Student: The target is a putative pterin-4-alpha-carbinolamine dehydratase from Ulvibacterium, and the binder is a nanobody.

Target sequence: MEKLSERTITERLEKFERWQYKDGAIEANFTFKDFREAFSMMTHIAFECEAHNHHPDWTNVYNSLKIRLNTHDAGGVTEKDFQLAHSIEEIIL

Starting nanobody: QVQLQESGGGLVQAGGSLRLSCAASGRTFSIDAMGWFRQAPGTEREFVAAILWSDDITYYADSVKGRFTISIDKAKNTVYLQMNSLKPEDTAVYYCAALSFDRYGGFEAYWGQGTQVTVSS

Computed backbone of the complex, before any changes:
């Protein structure tokens, strides 16, 4: 899997309004009603990550979830990151 | 280490019902969620349903909502999948999965061996 150019990433992000390219990853922040809802969403997303065999770097603080996606083996953002981002949005939004 | 054992698969006519079971066992048991996946030949593995162990909150794939019900028996460390109104498209190997979160935002999944469900016309 080859990393995408910054131009390609920027073009793809035009359809991902909640995501931005930052420090070698695409990143989004989501806020939920409370911790229970945030954890429930993380659980659903975790099972989806297992289906993709691709995992985020993420941080949960109470009702807030920051998700960062990149592909370590490729040294940057790849198509796998966008595929997972799409699935995550289908779960949350 | 957690071990998962599925049971209850088999052959059923379209419109019929089937109940899958998955018993969890192991020396240390800190499971946060359990769920079911399925895979038909030549396809990618597909999420079916999941349930939070402590709160009984459930999630379903759109393709099974209203027909399948996930539940748990905490005393038996067992998750169930009640499958009603079965369709030939539900034919697949069904895998039980368990999920454990760590303190750093990571998680680990454990998988069963799978049980075949075949729905005939």
């Amino acid at each position: 899997m080859e990393k995408l150019s910054e131009r390609t990433i920027t073009e793809r992000l035009e359809k991902f309004e909640r995501w931005q390219y930052k420090d070698g990853a695409i990143e989004a922040n989501f806020t939920f009603k409370d911790f229970r809802e945030a954890f429930s969403m993380m659980t659903h997303i975790a099972f989806e990550c297992e289906a993709h065999n691709h995992h985020p770097d993420w941080t949960n603080v109470y009702n807030s979830l920051k998700i960062r996606l990149n592909t370590h083996d490729a040294g940057g953002v790849t198509e796998k990151d966008f595929q997972l981002a799409h699935s995550i949005e289908e779960i949350i939004l | 280490q957690v071990q998962l054992q599925e049971s209850g698969g088999g052959l059923v006519q379209a419109g019929g019902s089937l109940r899958l079971s998955c018993a969890a066992s192991g020396r240390t048991f800190s499971i946060d969620a359990m769920g079911w996946f399925r895979q038909a030949p030549g396809t990618e593995r597909e999420f079916v349903a999941a349930i939070l162990w402590s709160d009984d909150i459930t999630y379903y794939a759109d393709s099974v909502k209203g027909r399948f019900t996930i539940s748990i028996d905490k005393a038996k460390n067992t998750v169930y999948l009640q499958m009603n109104s079965l369709k030939p498209e539900d034919t697949a190997v069904y895998y039980c999965a368990a999920l454990s979160f760590d303190r750093y935002g990571g998680f680990e999944a454990y998988w069963g061996q799978g049980t075949q469900v075949t729905v005939s016309s």

How does the nanobody sit?

Tutor: Structures and outcomes here are all computed, with nothing measured in a lab. Numbering runs sequentially along each chain, without an antibody scheme. The nanobody covers a largely helical face. Its Ala33, Phe37, Phe47, Ala50, Ala97 and Leu99 surround the target's own Phe47. CDR2 meets target Arg36, Ser40 and His44, while CDR3 reaches across target Ala46 to the strand carrying Trp58.

Student: Binder Ala109 rests against target Glu50. What does the swap Ala109Asp do?

Tutor: That candidate comes out far behind the start in the prediction, with no reliable placement on the target. The likely cause is a negative charge placed beside the glutamate's.

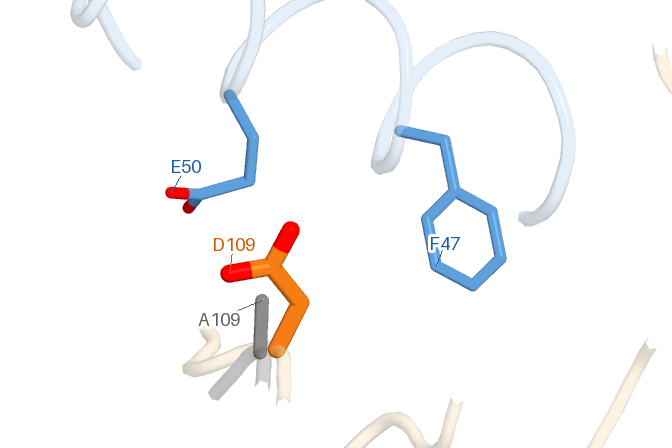
Ala109Asp near target Phe47 and Glu50, with the old side chain gray, the new one orange and target residues blue. Throughout, dashed lines are the polar contacts of just the one model drawn; the description keeps to bonds found in a majority of the models.

Student: And Leu52Phe? That CDR2 leucine touches target Ser40 and Thr43.

Tutor: The prediction puts it behind the start. Its pose is uncertain, but a rigid ring may fit this spot against the helix less well than leucine.

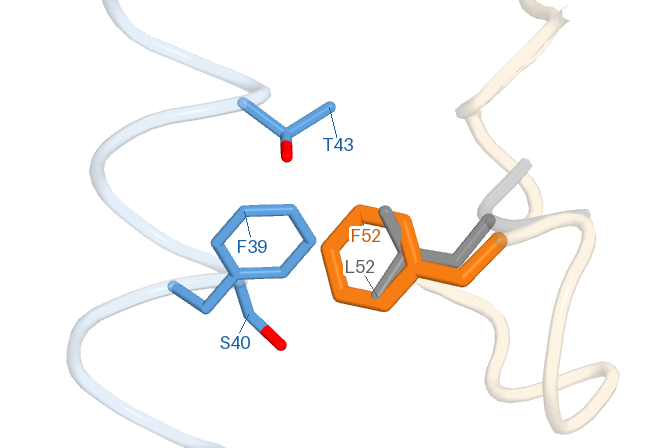
Leu52Phe with target Phe39, Ser40 and Thr43.

Student: What about Leu52Arg+Tyr59Phe+Leu99Val? Besides that leucine, it changes Tyr59, which hydrogen-bonds to target Ser40 and Met41 and leans on His44, and Leu99, which meets target Thr43, Ala46 and Phe47.

Tutor: It falls behind the start and finds no clear pose. Burying arginine's charge or shortening Leu99 could be costly, though the swaps cannot be separated.

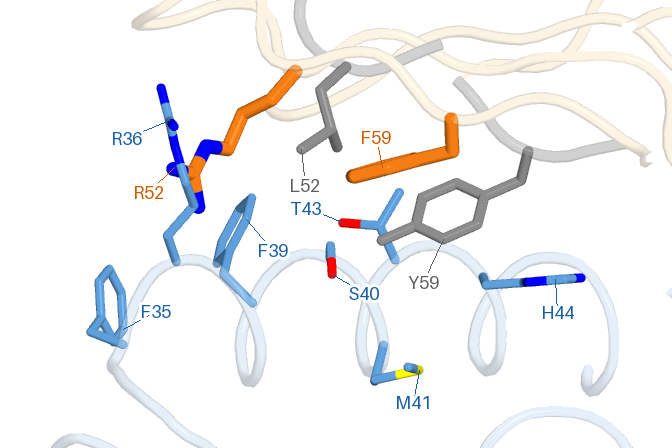
Tyr59Phe and Leu52Arg near target Arg36, Ser40, Thr43 and His44.

Student: Tyr59Arg+Leu99Arg+Gly105Leu revisits two of those positions and adds Gly105, whose backbone hydrogen-bonds to target Trp58. How does it fare?

Tutor: Far behind the start, with no dependable predicted complex. One suspect is Arg99, which would bring a charge into the nonpolar patch around target Ala46 and Phe47.

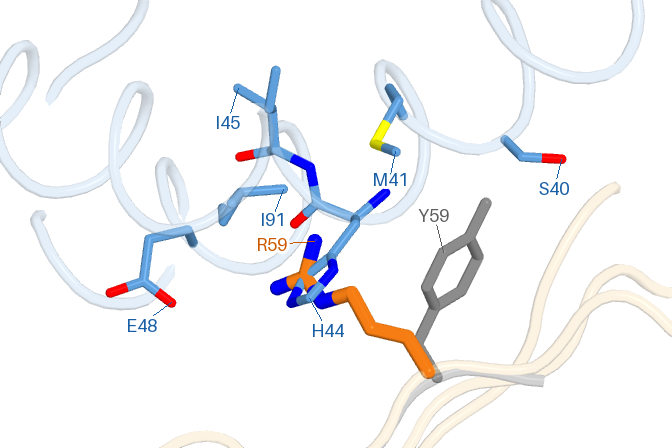
Tyr59Arg laid onto the earlier design's pose, near target Ser40, Met41, His44 and Glu48.

Student: Take Leu52Tyr+Ala97Trp+Phe107Gln. Leu52 lies on target Ser40 and Thr43, Ala97 on target Phe47, and Phe107 among target Ala46, Glu50, His55 and Trp58.

Tutor: This lands far behind in the prediction, so the start remains the best design so far. No trustworthy pose emerges. Two bulky rings may crowd the interface while glutamine gives up aromatic packing.

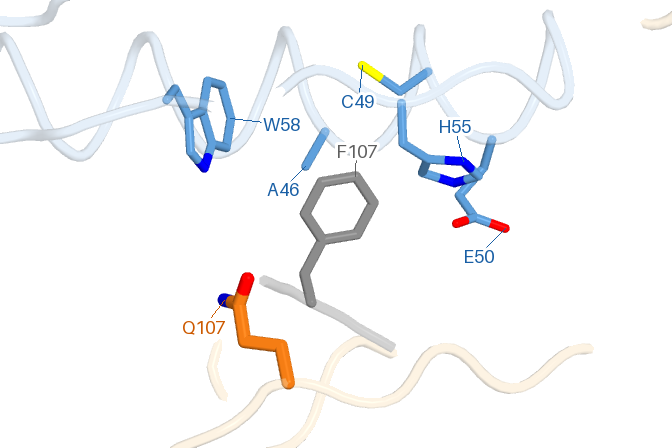
Phe107Gln laid onto the earlier design's pose, among target Ala46, Cys49, Glu50, His55 and Trp58.

Student: How about Tyr59Phe+Phe101Ile+Phe107Trp? Tyr59 and Phe107 sit as described, and Phe101 touches target Phe39, Thr43 and Ala46.

Tutor: It comes out ahead in the prediction and becomes the best design so far. Trp107 lies against target Ala46, Cys49, His55, Pro56 and Trp58 and hydrogen-bonds to Glu50. Phe59 keeps its packing without the hydrogen bonds, and Ile101 reaches only target Phe39. Elsewhere, binder Asp102 gains a backbone bond to target Trp58 as Gly105 loses one, and Arg103 gains target Phe35. Tryptophan's broader ring and NH donor plausibly help, but that swap is not isolated.

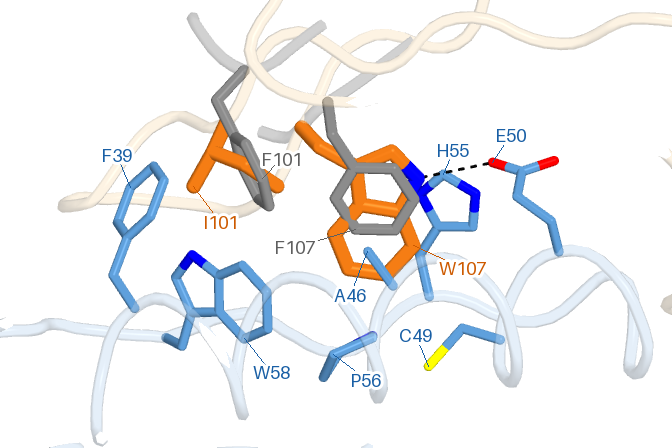
Phe107Trp and Phe101Ile with target Phe39, Ala46, Cys49, Glu50, His55, Pro56 and Trp58.

Student: From there, what of Leu99Ile+Arg103Leu+Gly106Met? Leu99 touches target Ala46 and Phe47. Arg103 meets target Phe35 and Met42 and hydrogen-bonds to Asn60, while Gly106's backbone bonds to target Trp58.

Tutor: The candidate trails the best design so far. Ile99 keeps the same partners, but neither Leu103 nor Met106 holds a lasting contact. The loop probably loses some of its hold along the target strand.

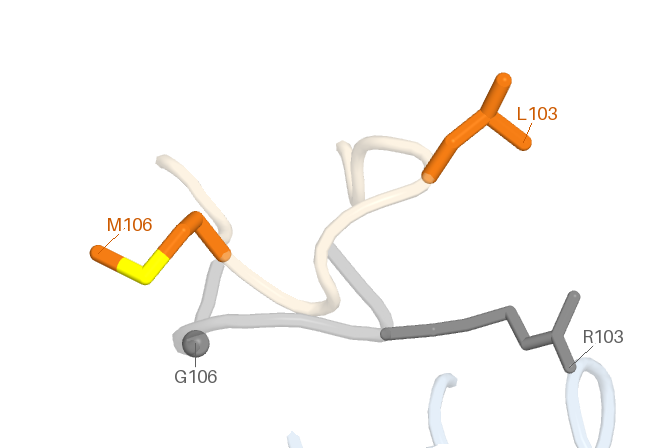
Arg103Leu and Gly106Met, with the old binder laid onto the new pose and no target residue close enough to draw.

Student: Binder Gly35 only grazes target Phe47. What happens with Gly35Gln?

Tutor: It drops far behind in the prediction, without a settled pose. Glycine's lack of a side chain may leave room that the target's ring needs.

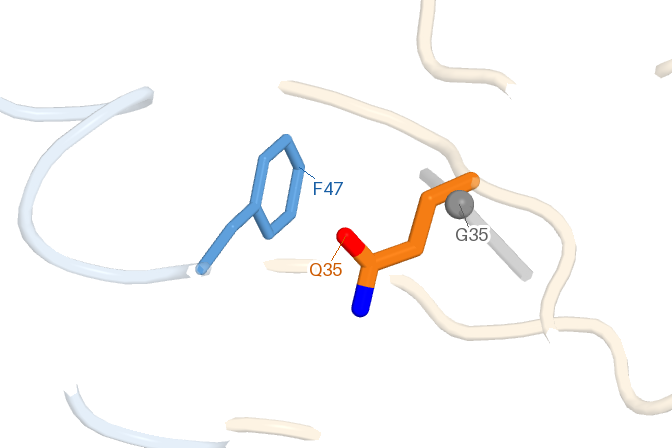
Gly35Gln beside target Phe47.

Student: And Arg103Tyr alone, replacing the arginine that reaches target Phe35, Met42 and Asn60?

Tutor: That comes out behind. Tyrosine rests on target Phe35 and Phe39 but makes no hydrogen bonds to Asn60, suggesting that aromatic contact does not repay the lost polar links.

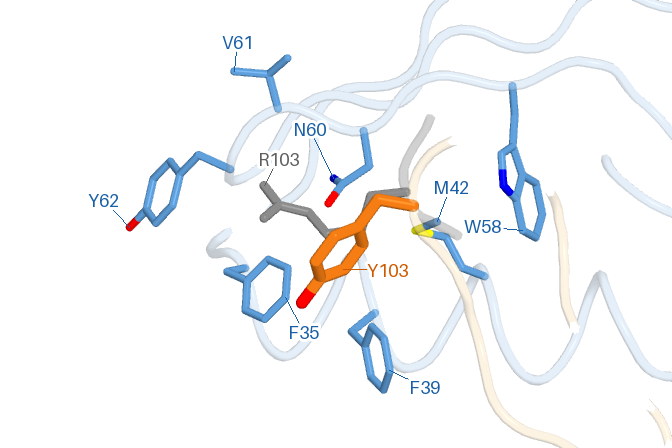
Arg103Tyr near target Phe35, Phe39, Met42 and Asn60.

Student: Binder Ile101 touches target Phe39. What does Ile101Arg give?

Tutor: A candidate that finishes behind in the prediction. Arginine still touches Phe39, while binder Asp102 loses its bond to target Trp58, and Arg103 loses target Phe35 and its backbone pairing with Asn60. A charge probably suits this mostly nonpolar patch poorly.

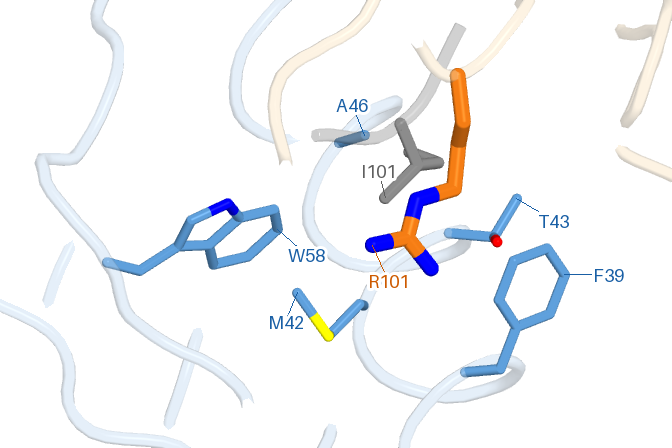
Ile101Arg with target Phe39, Met42, Thr43, Ala46 and Trp58.

Student: In CDR1, Asp32 also lies against target Phe39. How does Asp32Arg turn out?

Tutor: The prediction leaves it far behind the best design so far, with no convincing placement. The swap reverses a charge and lengthens the side chain. Arginine might crowd Phe39 or be repelled by target Arg36, one helical turn away, but without a pose both are guesses.

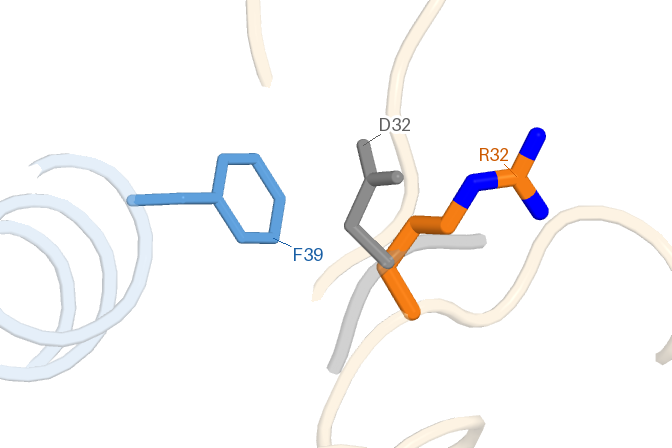
Asp32Arg beside target Phe39.

Student: Consider Phe59Thr+Tyr104Gln+Gly106Met. Phe59 covers target Ser40 and His44, Tyr104 rests on target Thr59, and Gly106 has that backbone bond to target Trp58.

Tutor: It comes out far behind, and the modelled complex is too uncertain to read contacts from. Threonine is probably too short to cover the helix as a ring does. Gly106Met has now appeared in two losing candidates, but always with other swaps, so the blame cannot be assigned.

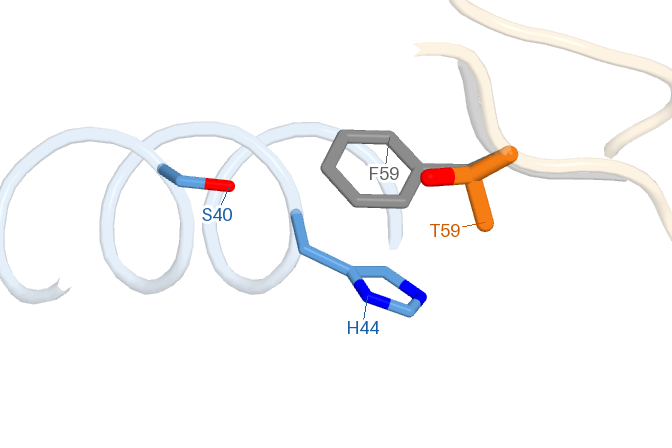
Phe59Thr laid onto the earlier design's pose, near target Ser40 and His44.

Student: What about Ile101Phe, back at the isoleucine that touches target Phe39?

Tutor: This one moves ahead in the prediction and is carried forward. The restored ring spans target Phe39, Thr43 and Ala46, apparently filling the patch better, and binder Gly105 regains its earlier bond to target Trp58. The same Asp102 and Arg103 contacts vanish as with Ile101Arg, so their loss alone cannot explain that result. It also suggests that Tyr59Phe+Phe101Ile+Phe107Trp gains despite its isoleucine. The best design so far now differs from the start by Tyr59Phe+Phe107Trp.

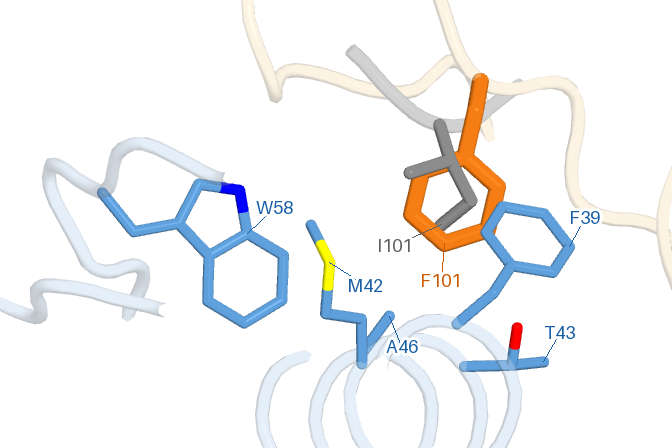
Ile101Phe with target Phe39, Met42, Thr43, Ala46 and Trp58.

Student: Where does Leu52Glu+Asp55Leu+Trp107Asn land? Leu52 still meets target Ser40 and Thr43, Asp55 forms a salt bridge with target Arg36, and Trp107 lies between the target's helix and Trp58 while hydrogen-bonding to Glu50.

Tutor: Far behind, with no credible pose. Each swap has a plausible cost. Glutamate puts a charge where leucine packs, leucine cannot form the salt bridge, and asparagine offers only a fraction of tryptophan's surface. Which matters most is unknown.

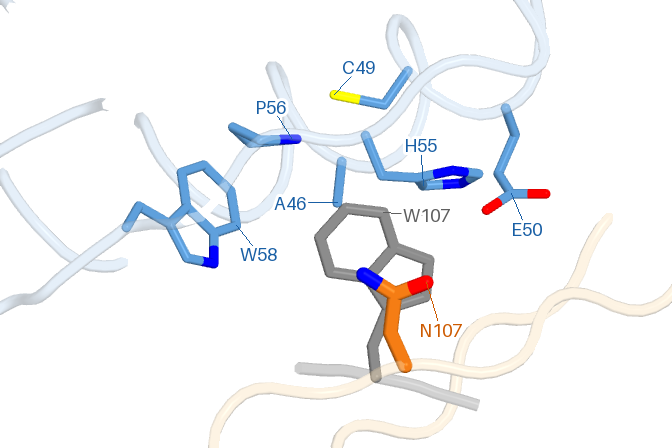
Trp107Asn among target Ala46, Cys49, Glu50, His55, Pro56 and Trp58.

Student: And Phe29Ser+Phe59Tyr+Gly105Leu? Phe29 in CDR1 has no regular contact with the target, Phe59 lies on target Ser40 and His44, and Gly105 bonds through its backbone to target Trp58.

Tutor: This candidate falls far behind in the prediction and cannot be placed with confidence. Tyr59 is an unlikely culprit, since the starting design accommodates it. Phenylalanine at 29 commonly tucks into a nanobody's own core and supports CDR1, so serine could loosen that loop. Leucine's branched side chain might also fit poorly at 105.

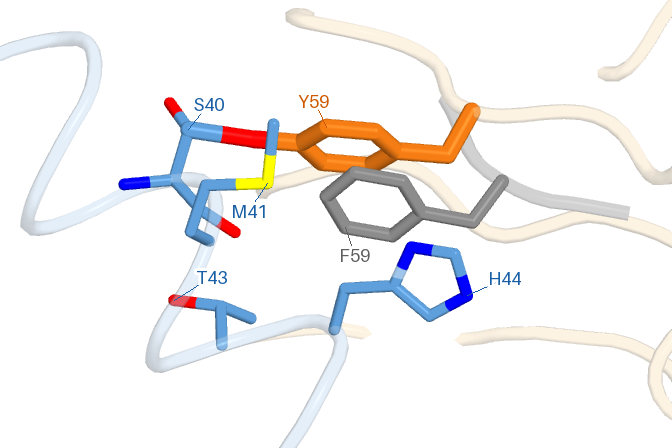
Phe59Tyr near target Ser40, Met41, Thr43 and His44.

Student: How does Phe59Tyr+Gly105Met+Gly106Asn do? Phe59 and Gly105 have the contacts just described, and Gly106 no longer touches the target consistently.

Tutor: It comes out ahead in the prediction, and all three swaps join the best design so far. Tyr59 hydrogen-bonds to the side chain and backbone of target Ser40 and leans on His44. Met105 keeps the backbone bond to target Trp58 and adds packing against Phe39 and Met42, while Asn106 only brushes Trp58. Methionine's flexible, unbranched chain may reach a nonpolar patch that glycine leaves uncovered. Both candidates with leucine there fare badly, but they carry other swaps too, so methionine cannot take sole credit.

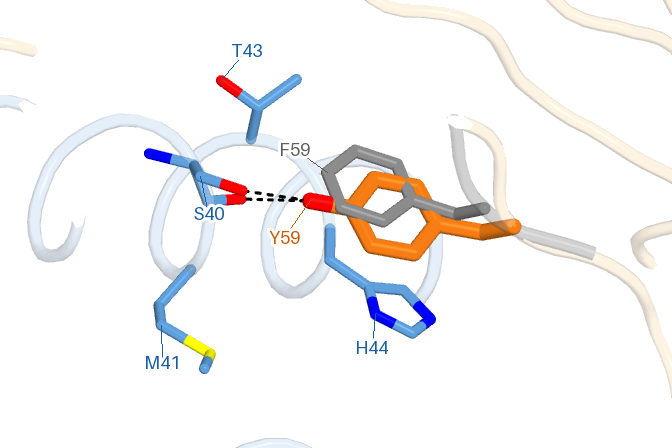
Phe59Tyr with target Ser40, Met41, Thr43 and His44.

Student: What happens with Met34Trp+Asp55Tyr+Asn106Tyr? Met34 just grazes target Phe47, Asp55 pairs with target Arg36, and Asn106 has that light touch on target Trp58.

Tutor: The prediction places it behind the best design so far. Tyr55 rests on target Arg36 and Phe39, but the salt bridge is gone. Trp34 remains at the fringe of target Phe47, and Tyr106 hardly reaches target Asp57. Binder Asp32 also loses target Phe39, and framework residues Phe37 and Arg45 lose their contacts with target Glu50. Giving up the charge pair is a likely cost, though the added bulk may also shift the nanobody.

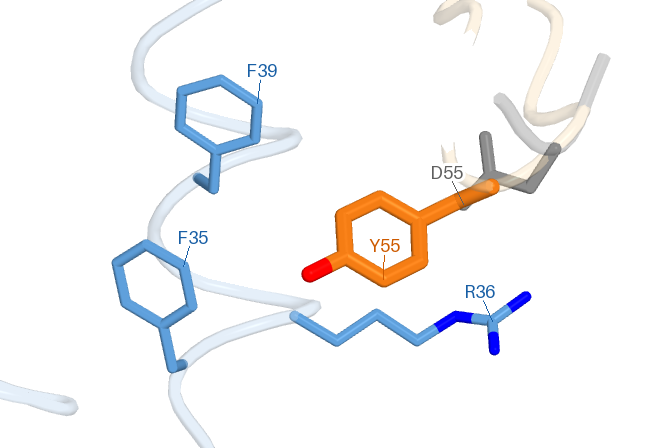
Asp55Tyr near target Phe35, Arg36 and Phe39.

Student: What about Ala50Pro+Tyr59Gly+Asn106Gln? Ala50 sits against target Phe47, Tyr59 engages target Ser40 and His44, and Asn106 skims target Trp58.

Tutor: That candidate comes out behind. Pro50 and Gln106 keep the contacts of the residues they replace, whereas Gly59 has no lasting contact. Binder Phe47 picks up target His44, and Phe37 and Arg45 again let go of target Glu50. Removing tyrosine's ring and hydroxyl is the most evident explanation, although proline could also strain the backbone.

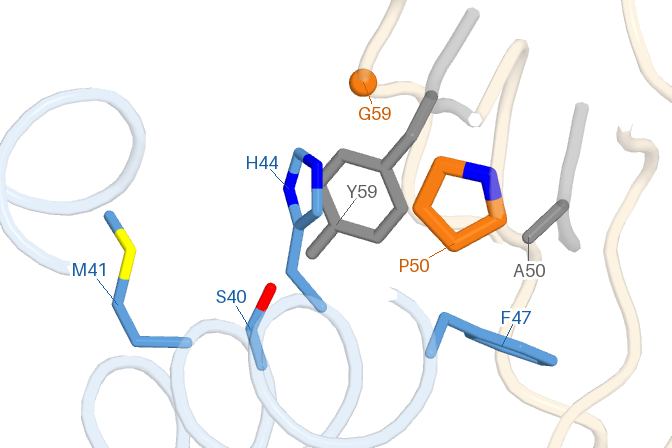
Tyr59Gly and Ala50Pro with target Ser40, Met41, His44 and Phe47.

Student: Which design is best overall?

Tutor: The one reached through Phe59Tyr+Gly105Met+Gly106Asn, which stands far ahead of the start in the prediction and has a confidently modelled interface. Positions 59 and 101 are back to their original residues, so the net change is Gly105Met+Gly106Asn+Phe107Trp, all in CDR3.

Final nanobody: QVQLQESGGGLVQAGGSLRLSCAASGRTFSIDAMGWFRQAPGTEREFVAAILWSDDITYYADSVKGRFTISIDKAKNTVYLQMNSLKPEDTAVYYCAALSFDRYMNWEAYWGQGTQVTVSS

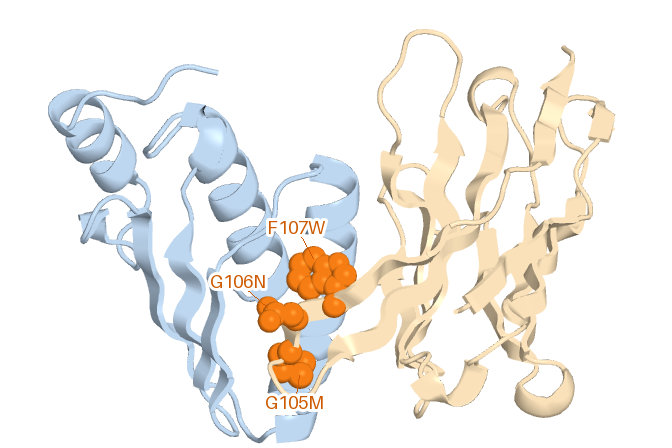
The whole final complex, with the target pale blue, the binder pale orange and the side chains that differ from the start as orange spheres.

Student: So what does this target want from a binder?

Tutor: The predictions favor broad nonpolar coverage from CDR3. That means leucine at 99 against target Ala46 and Phe47, phenylalanine at 101 across target Phe39, Thr43 and Ala46, methionine at 105 reaching target Phe39 and Met42, and tryptophan at 107 lying against target Trp58 while bonding to Glu50. Of these, only Phe101 is supported by a single swap. The loop's backbone should also stay within bonding reach of target Trp58.

In CDR2, they favor leucine at 52, a negative charge at 55 facing target Arg36, and an aromatic ring at 59 over target Ser40 and His44. Around target Phe47, the preferred design keeps small residues at binder positions 33, 35 and 50, flanked by the framework's Phe37 and Phe47.

Single swaps argue against aspartate at 109 beside target Glu50, arginine at 32 or 101 beside target Phe39, and tyrosine in place of Arg103. They also warn against added bulk at 35 or 52, where the modelled fit seems to leave little room.